# Tuning a minibinder against a Bacillaceae PRD domain

A helical phenylalanine, accompanied by leucines and a tyrosine, gives this site a hydrophobic center, while several glutamates lie around it. The target is a PRD domain-containing protein from Bacillaceae, possibly just one domain of it, and the binder has 71 residues.

Target sequence: MDASLKERIDLLHNTNQINDDIFHRLPDIFEKVEKFLDVKLTEENAGSFASHISVALQRISEKKAVTEIAAELETVIEKNPDFYQYAKQLLSENSGDVDINAEAAFITLYFCLLTGRENE

Starting binder: QVYDFRSEEGAARWVADVARGDIEFTVRDMSRSDLRRALRALLLALAGQGFTPEQRERLRRLRREARELAQ

All structures and binding outcomes here came from computation, and none was measured. Initially, binder helix 2 laid L43, L44 and A47 against that phenylalanine, target F106, while binder R36, R37 and R63 formed salt bridges with target E120, E118 and E72, respectively. A script chose the substitutions, always in the binder, and each candidate was built on and compared with the best design so far.

## 1. R40V

Binder R40, in helix 2, packed against target L109 and hydrogen-bonded to N119. The valine variant showed essentially no change in predicted affinity and was not kept. Valine retained the L109 contact, and binder L43 picked up target E72, so the hydrogen bond seemed dispensable.

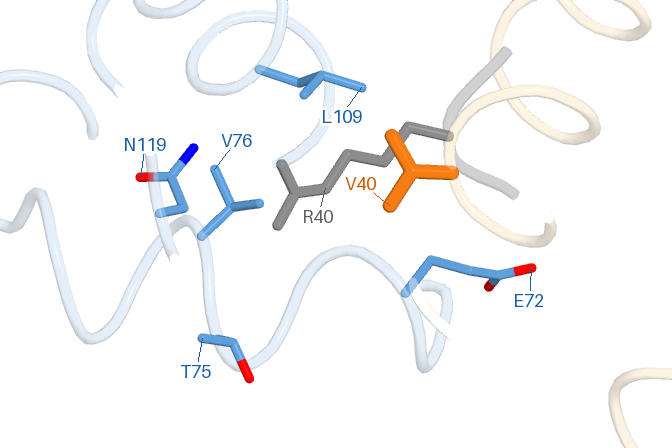
R40V near target L109 and N119, with the old side chain gray, the new one orange and target residues blue. In every panel, a dashed line is a polar contact in that particular model; the text follows the consensus of the predictions, so the two can differ.

## 2. R40L

Leucine next replaced the same arginine beside target L109 and N119. The modelled binder appeared to hold on about as tightly, so arginine stayed. Leucine leaned on target E72 instead, suggesting that a nonpolar side chain here had more than one usable partner.

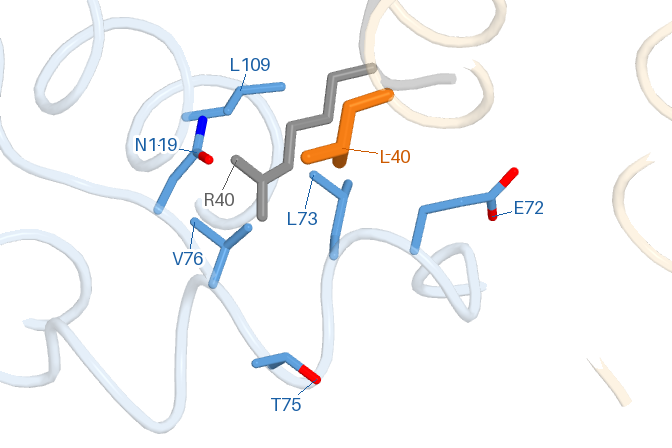
R40L with target E72, L73, L109 and N119.

## 3. R40S

Serine then took the place of R40 and its contacts with target L109 and N119. Binding was expected to be weaker, and the candidate was dropped. It had no reliable pose. Arginine, valine and leucine all offer hydrocarbon surface that the small, polar serine probably could not match.

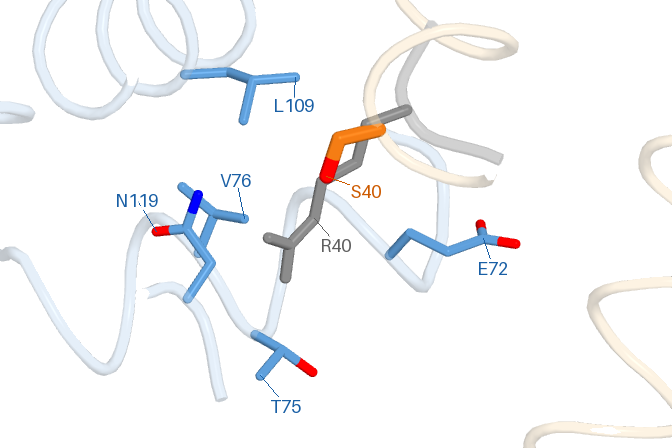
R40S with target V76, L109 and N119.

## 4. E8D, R40E, A47R and R63H

Binder E8, in helix 1, grazed target N45, S48 and Y110. R40 met target L109 and N119, A47 sat on F106, and R63, in helix 3, paired with E72. The predicted effect of replacing all four was unfavorable, with no dependable pose. Removing two positive charges near an acidic rim may have hurt, but no single substitution could be blamed.

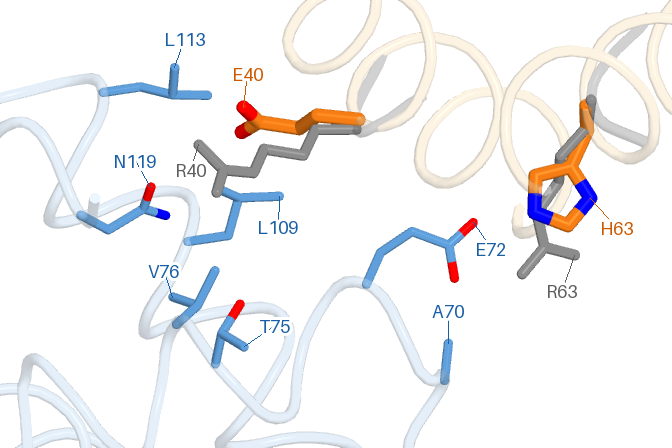
R40E and R63H laid onto the earlier design's pose, with target E72, L109 and N119.

## 5. E8F

Here phenylalanine replaced binder E8, which only brushed target N45, S48 and Y110. The calculation suggested that this helped binding greatly, and it became the best design so far. The ring packed against target L113, probably extending the hydrophobic interface where glutamate had contributed little.

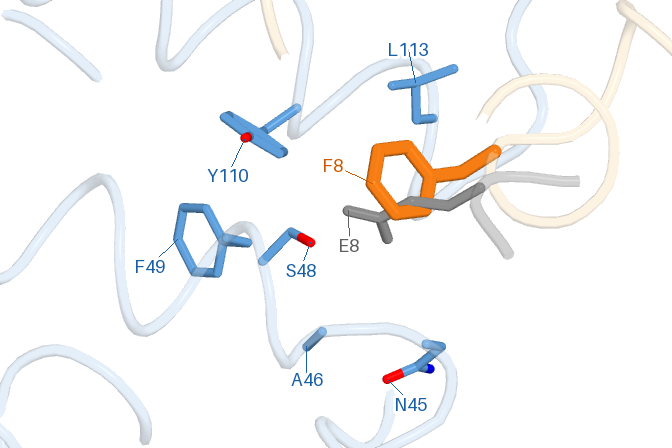
E8F with target N45, S48, Y110 and L113.

## 6. L39I

Binder L39, in helix 2, now made only glancing contact with target E72. The isoleucine variant showed a large loss in predicted affinity and was set aside. I39 and binder R67 both packed on target E72, while binder R40 exchanged target V76 and its E120 salt bridge for contacts with N119. These trades did not clearly explain so large a drop.

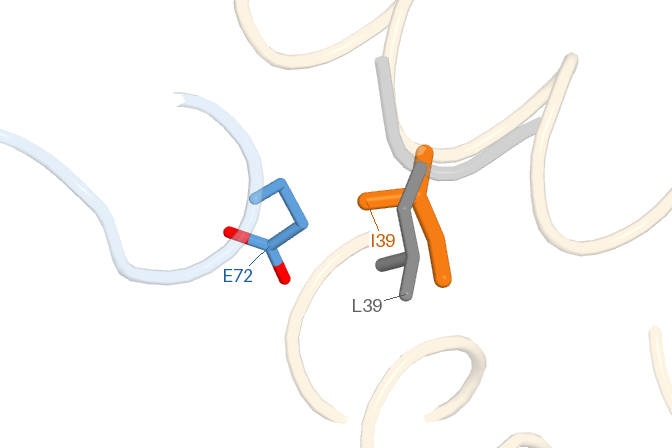
L39I beside target E72.

## 7. R6T, R37Q, L43M and R63H

Binder loop residue R6 skimmed target E118, R37 and R63 formed salt bridges with E118 and E72, and L43 rested on A70, L73 and F106. With these four substitutions, the modelled binder appeared to bind less tightly, and none was kept. The pose changed: M43 met target L109, and the other three new residues found no lasting partner. Lost charge pairs and altered packing were both plausible causes.

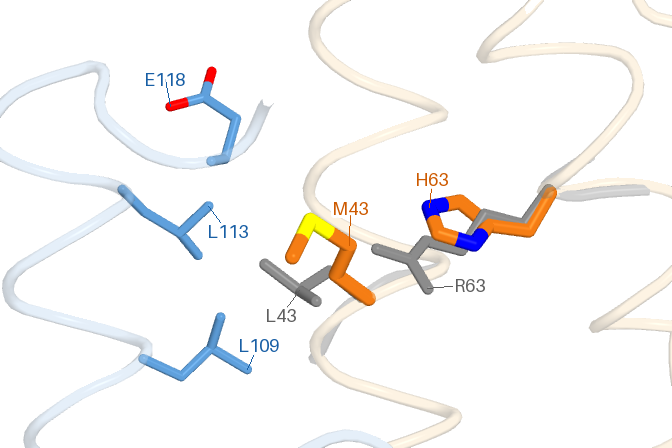
L43M and R63H, with the old binder laid onto the new pose, near target L109, L113 and E118.

## 8. A11R

Binder A11, in helix 1, had no consistent target contact. The arginine variant was expected to bind much more weakly and was discarded. R11 only just reached target L113, while binder F8 lost its packing there. The two large side chains may have competed for the same surface.

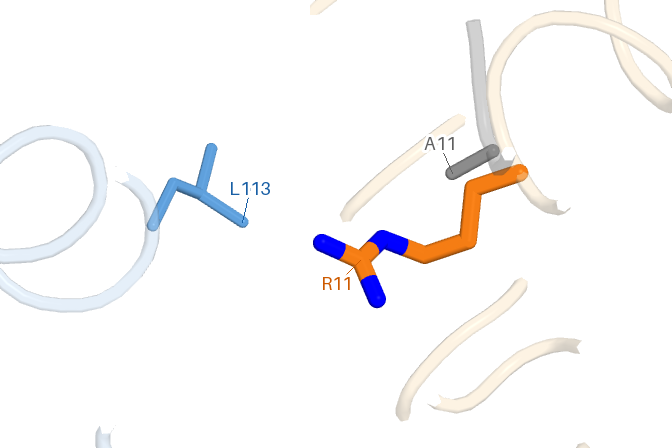
A11R beside target L113.

## 9. L43S

Binder L43 nestled against target A70, L73 and F106. The predicted effect of serine was strongly unfavorable, so leucine stayed. No convincing pose emerged, presumably because a short hydroxyl side chain could not cover this nonpolar patch.

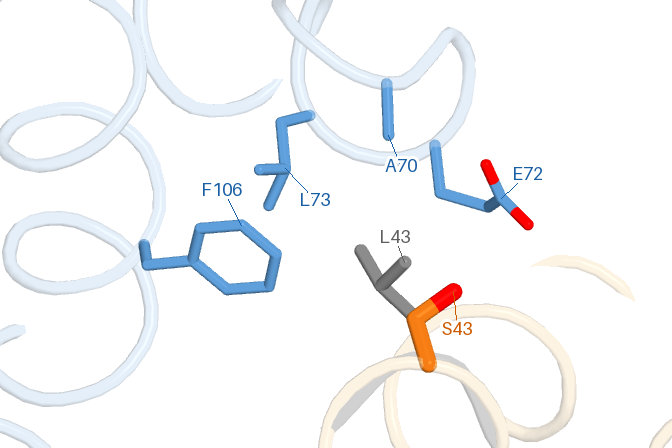
L43S laid onto the earlier design's pose, with target A70, L73 and F106.

## 10. D4N, F8D, A11R and L39I

Binder D4, in a loop, and A11 had no steady partners, while F8 lay on target L113 and L39 grazed E72. Together, the substitutions were predicted to help binding, and all four were carried forward.

Binder D8 packed against target N45 and S48, hydrogen-bonding to S48 and to the backbone of G47 and S48. R11 took over target L113, I39 packed on E72, and N4 remained uninvolved. Elsewhere, binder A47's backbone hydrogen-bonded to target R59, and binder Q49 and R67 packed on V55 and E72. Binder R40 lost target V76 and E120, and binder L44 lost F106.

A11R and L39I had each fared badly alone, so context mattered. Removing F8 may have made room for R11, though the gain could not be assigned to any one substitution.

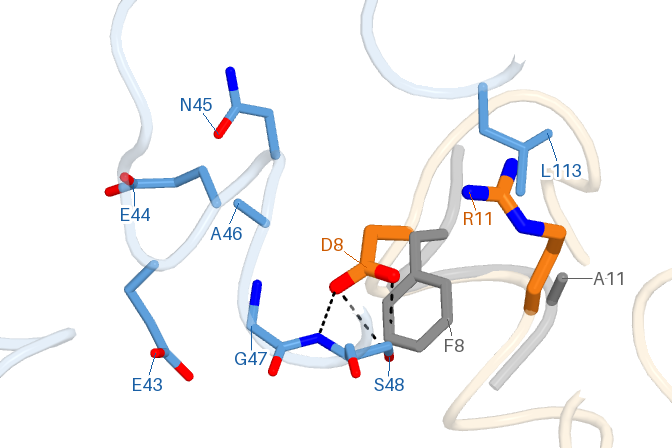
F8D and A11R, with the old binder laid onto the new pose, near target N45, G47, S48 and L113.

## 11. R36F, R40K, L43M and R67I

Binder R36 and R67 formed salt bridges with target E118 and E72, R40 lay against L109, and L43 covered A70, L73 and F106. This variant showed a steep loss in computed affinity and was not kept. Its pose was uncertain. Giving up two salt bridges while reshaping the central packing may have been too much at once.

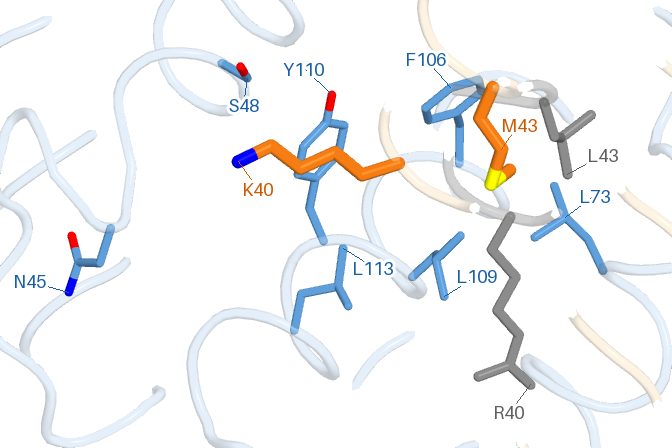
L43M and R40K with target L73, F106, L109 and L113.

## 12. E9T, R11M, A47I and R63H

Binder E9 brushed target E44, R11 packed on L113, A47 touched F106 and R59, and R63 paired with E72. With all four replaced, the modelled binder appeared to bind far less tightly, and the set was dropped. No reliable pose was found. Isoleucine might have crowded target F106, but that was not tested alone.

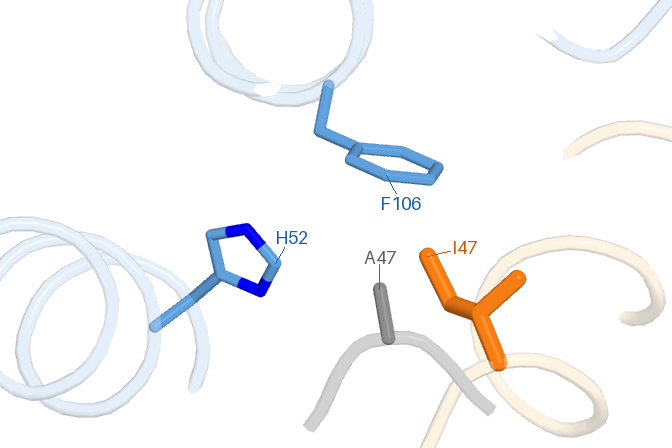
A47I with target H52 and F106.

## 13. D8S

Binder D8 packed on target N45 and S48 and hydrogen-bonded to G47 and S48. The serine variant was expected to bind much more weakly, so aspartate stayed. S8 held no steady contact, and binder R11 lost target L113, although binder L44 regained F106. A carboxylate suits backbone NH groups and a serine hydroxyl, and the shorter, neutral replacement probably could not sustain that network.

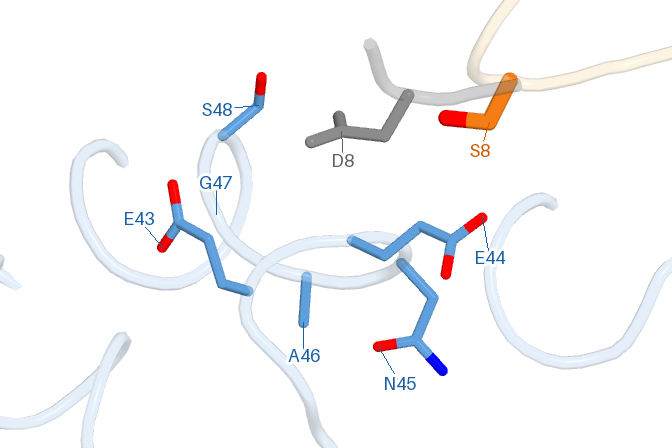
D8S with target N45, G47 and S48.

## 14. L44A

Binder L44, in helix 2, packed against target L109 and Y110. The computed effect of alanine was strongly unfavorable, and it was rejected. A44 merely grazed target F106, L109 and L113, and the pose shifted. Binder S7 and D8 gained target E44 and binder R40 reached L113, but binder R11, R37 and I39 lost contacts. Leucine's bulk probably helped seat the helix.

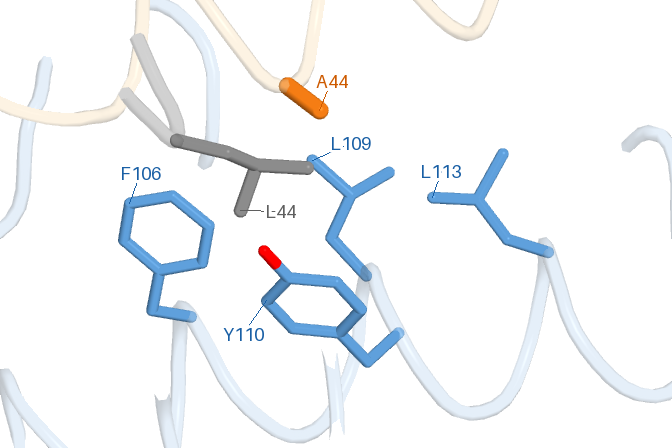
L44A with target F106, L109, Y110 and L113.

## 15. A12G

Binder A12, in helix 1, lightly touched target S48. Glycine was predicted to hurt binding badly and was not retained. The variant had no trustworthy pose. So slight a contact hardly explained this, but glycine's flexibility may have destabilized the helix carrying binder D8 and R11.

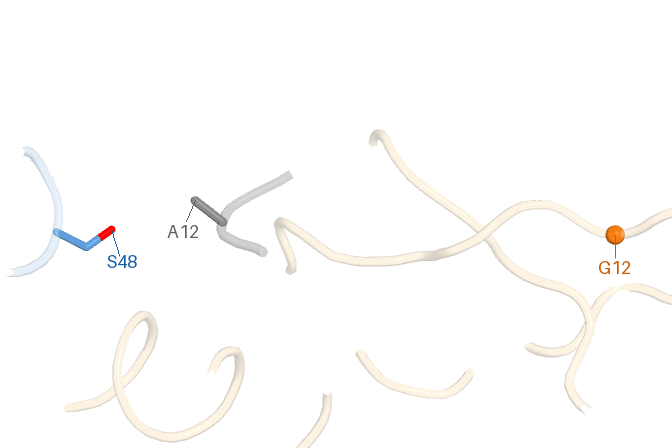
A12G laid onto the earlier design's pose, beside target S48.

## 16. E9K

Binder E9, in helix 1, sat just within reach of target E44, another acid. The lysine variant showed a gain in predicted affinity and became the best design so far. K9 packed on target E43 and E44 and formed a salt bridge with E43, while binder R6 gained one with target E118. Turning repulsion into attraction apparently outweighed the nearby positive charge of target R8.

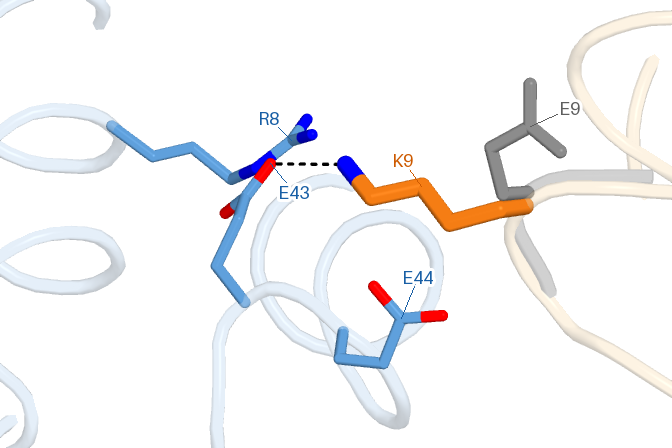
E9K with target R8, E43 and E44.

## 17. D8T, K9S, R40L and L43Y

Binder D8 hydrogen-bonded to target G47 and S48, and K9 paired with target E43. Binder R40 met target L109 and N119, and binder L43 covered A70, L73 and F106. With these substitutions, the modelled binder appeared to bind far less tightly, and none was kept. No dependable pose remained. R40L had been neutral earlier, which cast suspicion on the other three without separating them.

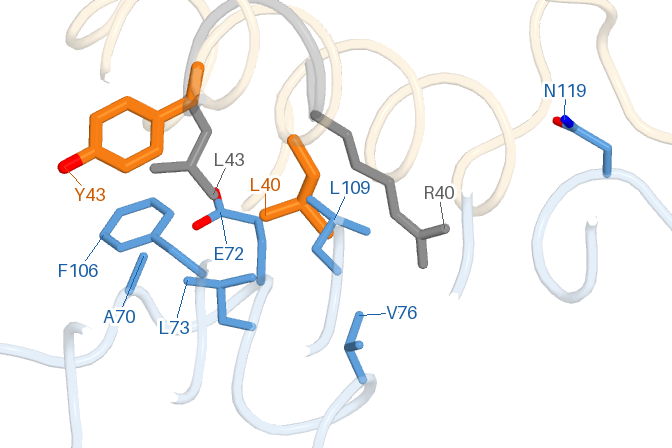
L43Y and R40L with target A70, L73, F106, L109 and N119.

## 18. L43Q

Glutamine replaced binder L43 on target A70, L73 and F106. Binding was expected to be much weaker, so leucine stayed. The pose shifted, leaving Q43 only brushing target E72, V76, L109 and E120. Some new contacts formed, but binder R6 lost its salt bridge with target E118, and D8 lost its hydrogen bond to target G47. Since serine had also fared badly, this patch seemed to need nonpolar character as well as size.

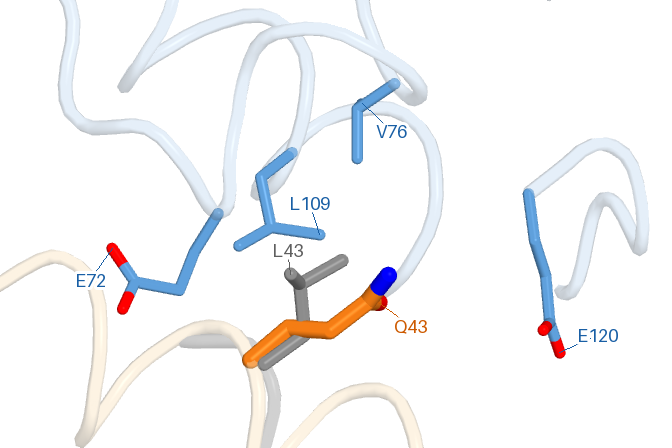
L43Q, with the old binder laid onto the new pose, near target E72, V76, L109 and E120.

## The final design and what the target wants

Candidate 16 was the best overall, differing from the start by D4N, E8D, E9K, A11R and L39I. It had a confidently modelled interface and was predicted to bind far better than the starting binder.

Final sequence: QVYNFRSDKGRARWVADVARGDIEFTVRDMSRSDLRRAIRALLLALAGQGFTPEQRERLRRLRREARELAQ

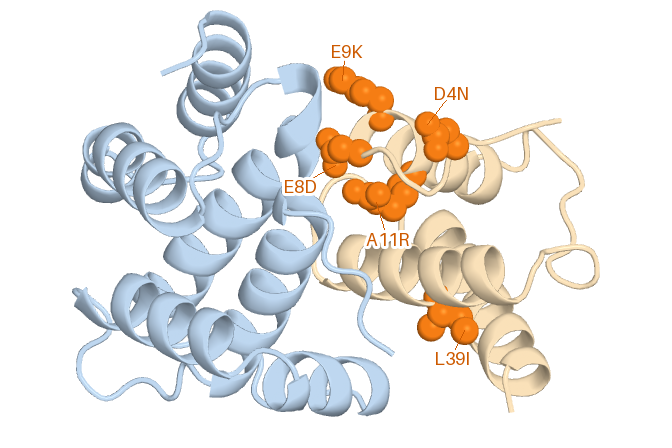
The whole final complex, with the target pale blue, the binder pale orange and side chains that differ from the start as orange spheres.

The predictions favored a hydrophobic center on binder helix 2, with L43 against target A70, L73 and F106, and L44 against target L109 and Y110. Binder position 40 was more forgiving, accepting arginine, valine or leucine, though not serine.

On helix 1, they favored covering target L113, either with binder F8 or with R11 accompanied by D8, which hydrogen-bonded to target G47 and S48. Binder position 9 did better with lysine than glutamate opposite target E43 and E44. Binder arginines also paired with target E72 and E118, but those pairs were only removed in combinations, so their individual worth remained uncertain.

The predictions argued against polar residues at binder position 43, trimming L44 to alanine, serine in place of D8, glycine at position 12, and R11 alongside F8. A11R and L39I were favored only as part of a group, so neither should be assumed to transfer alone.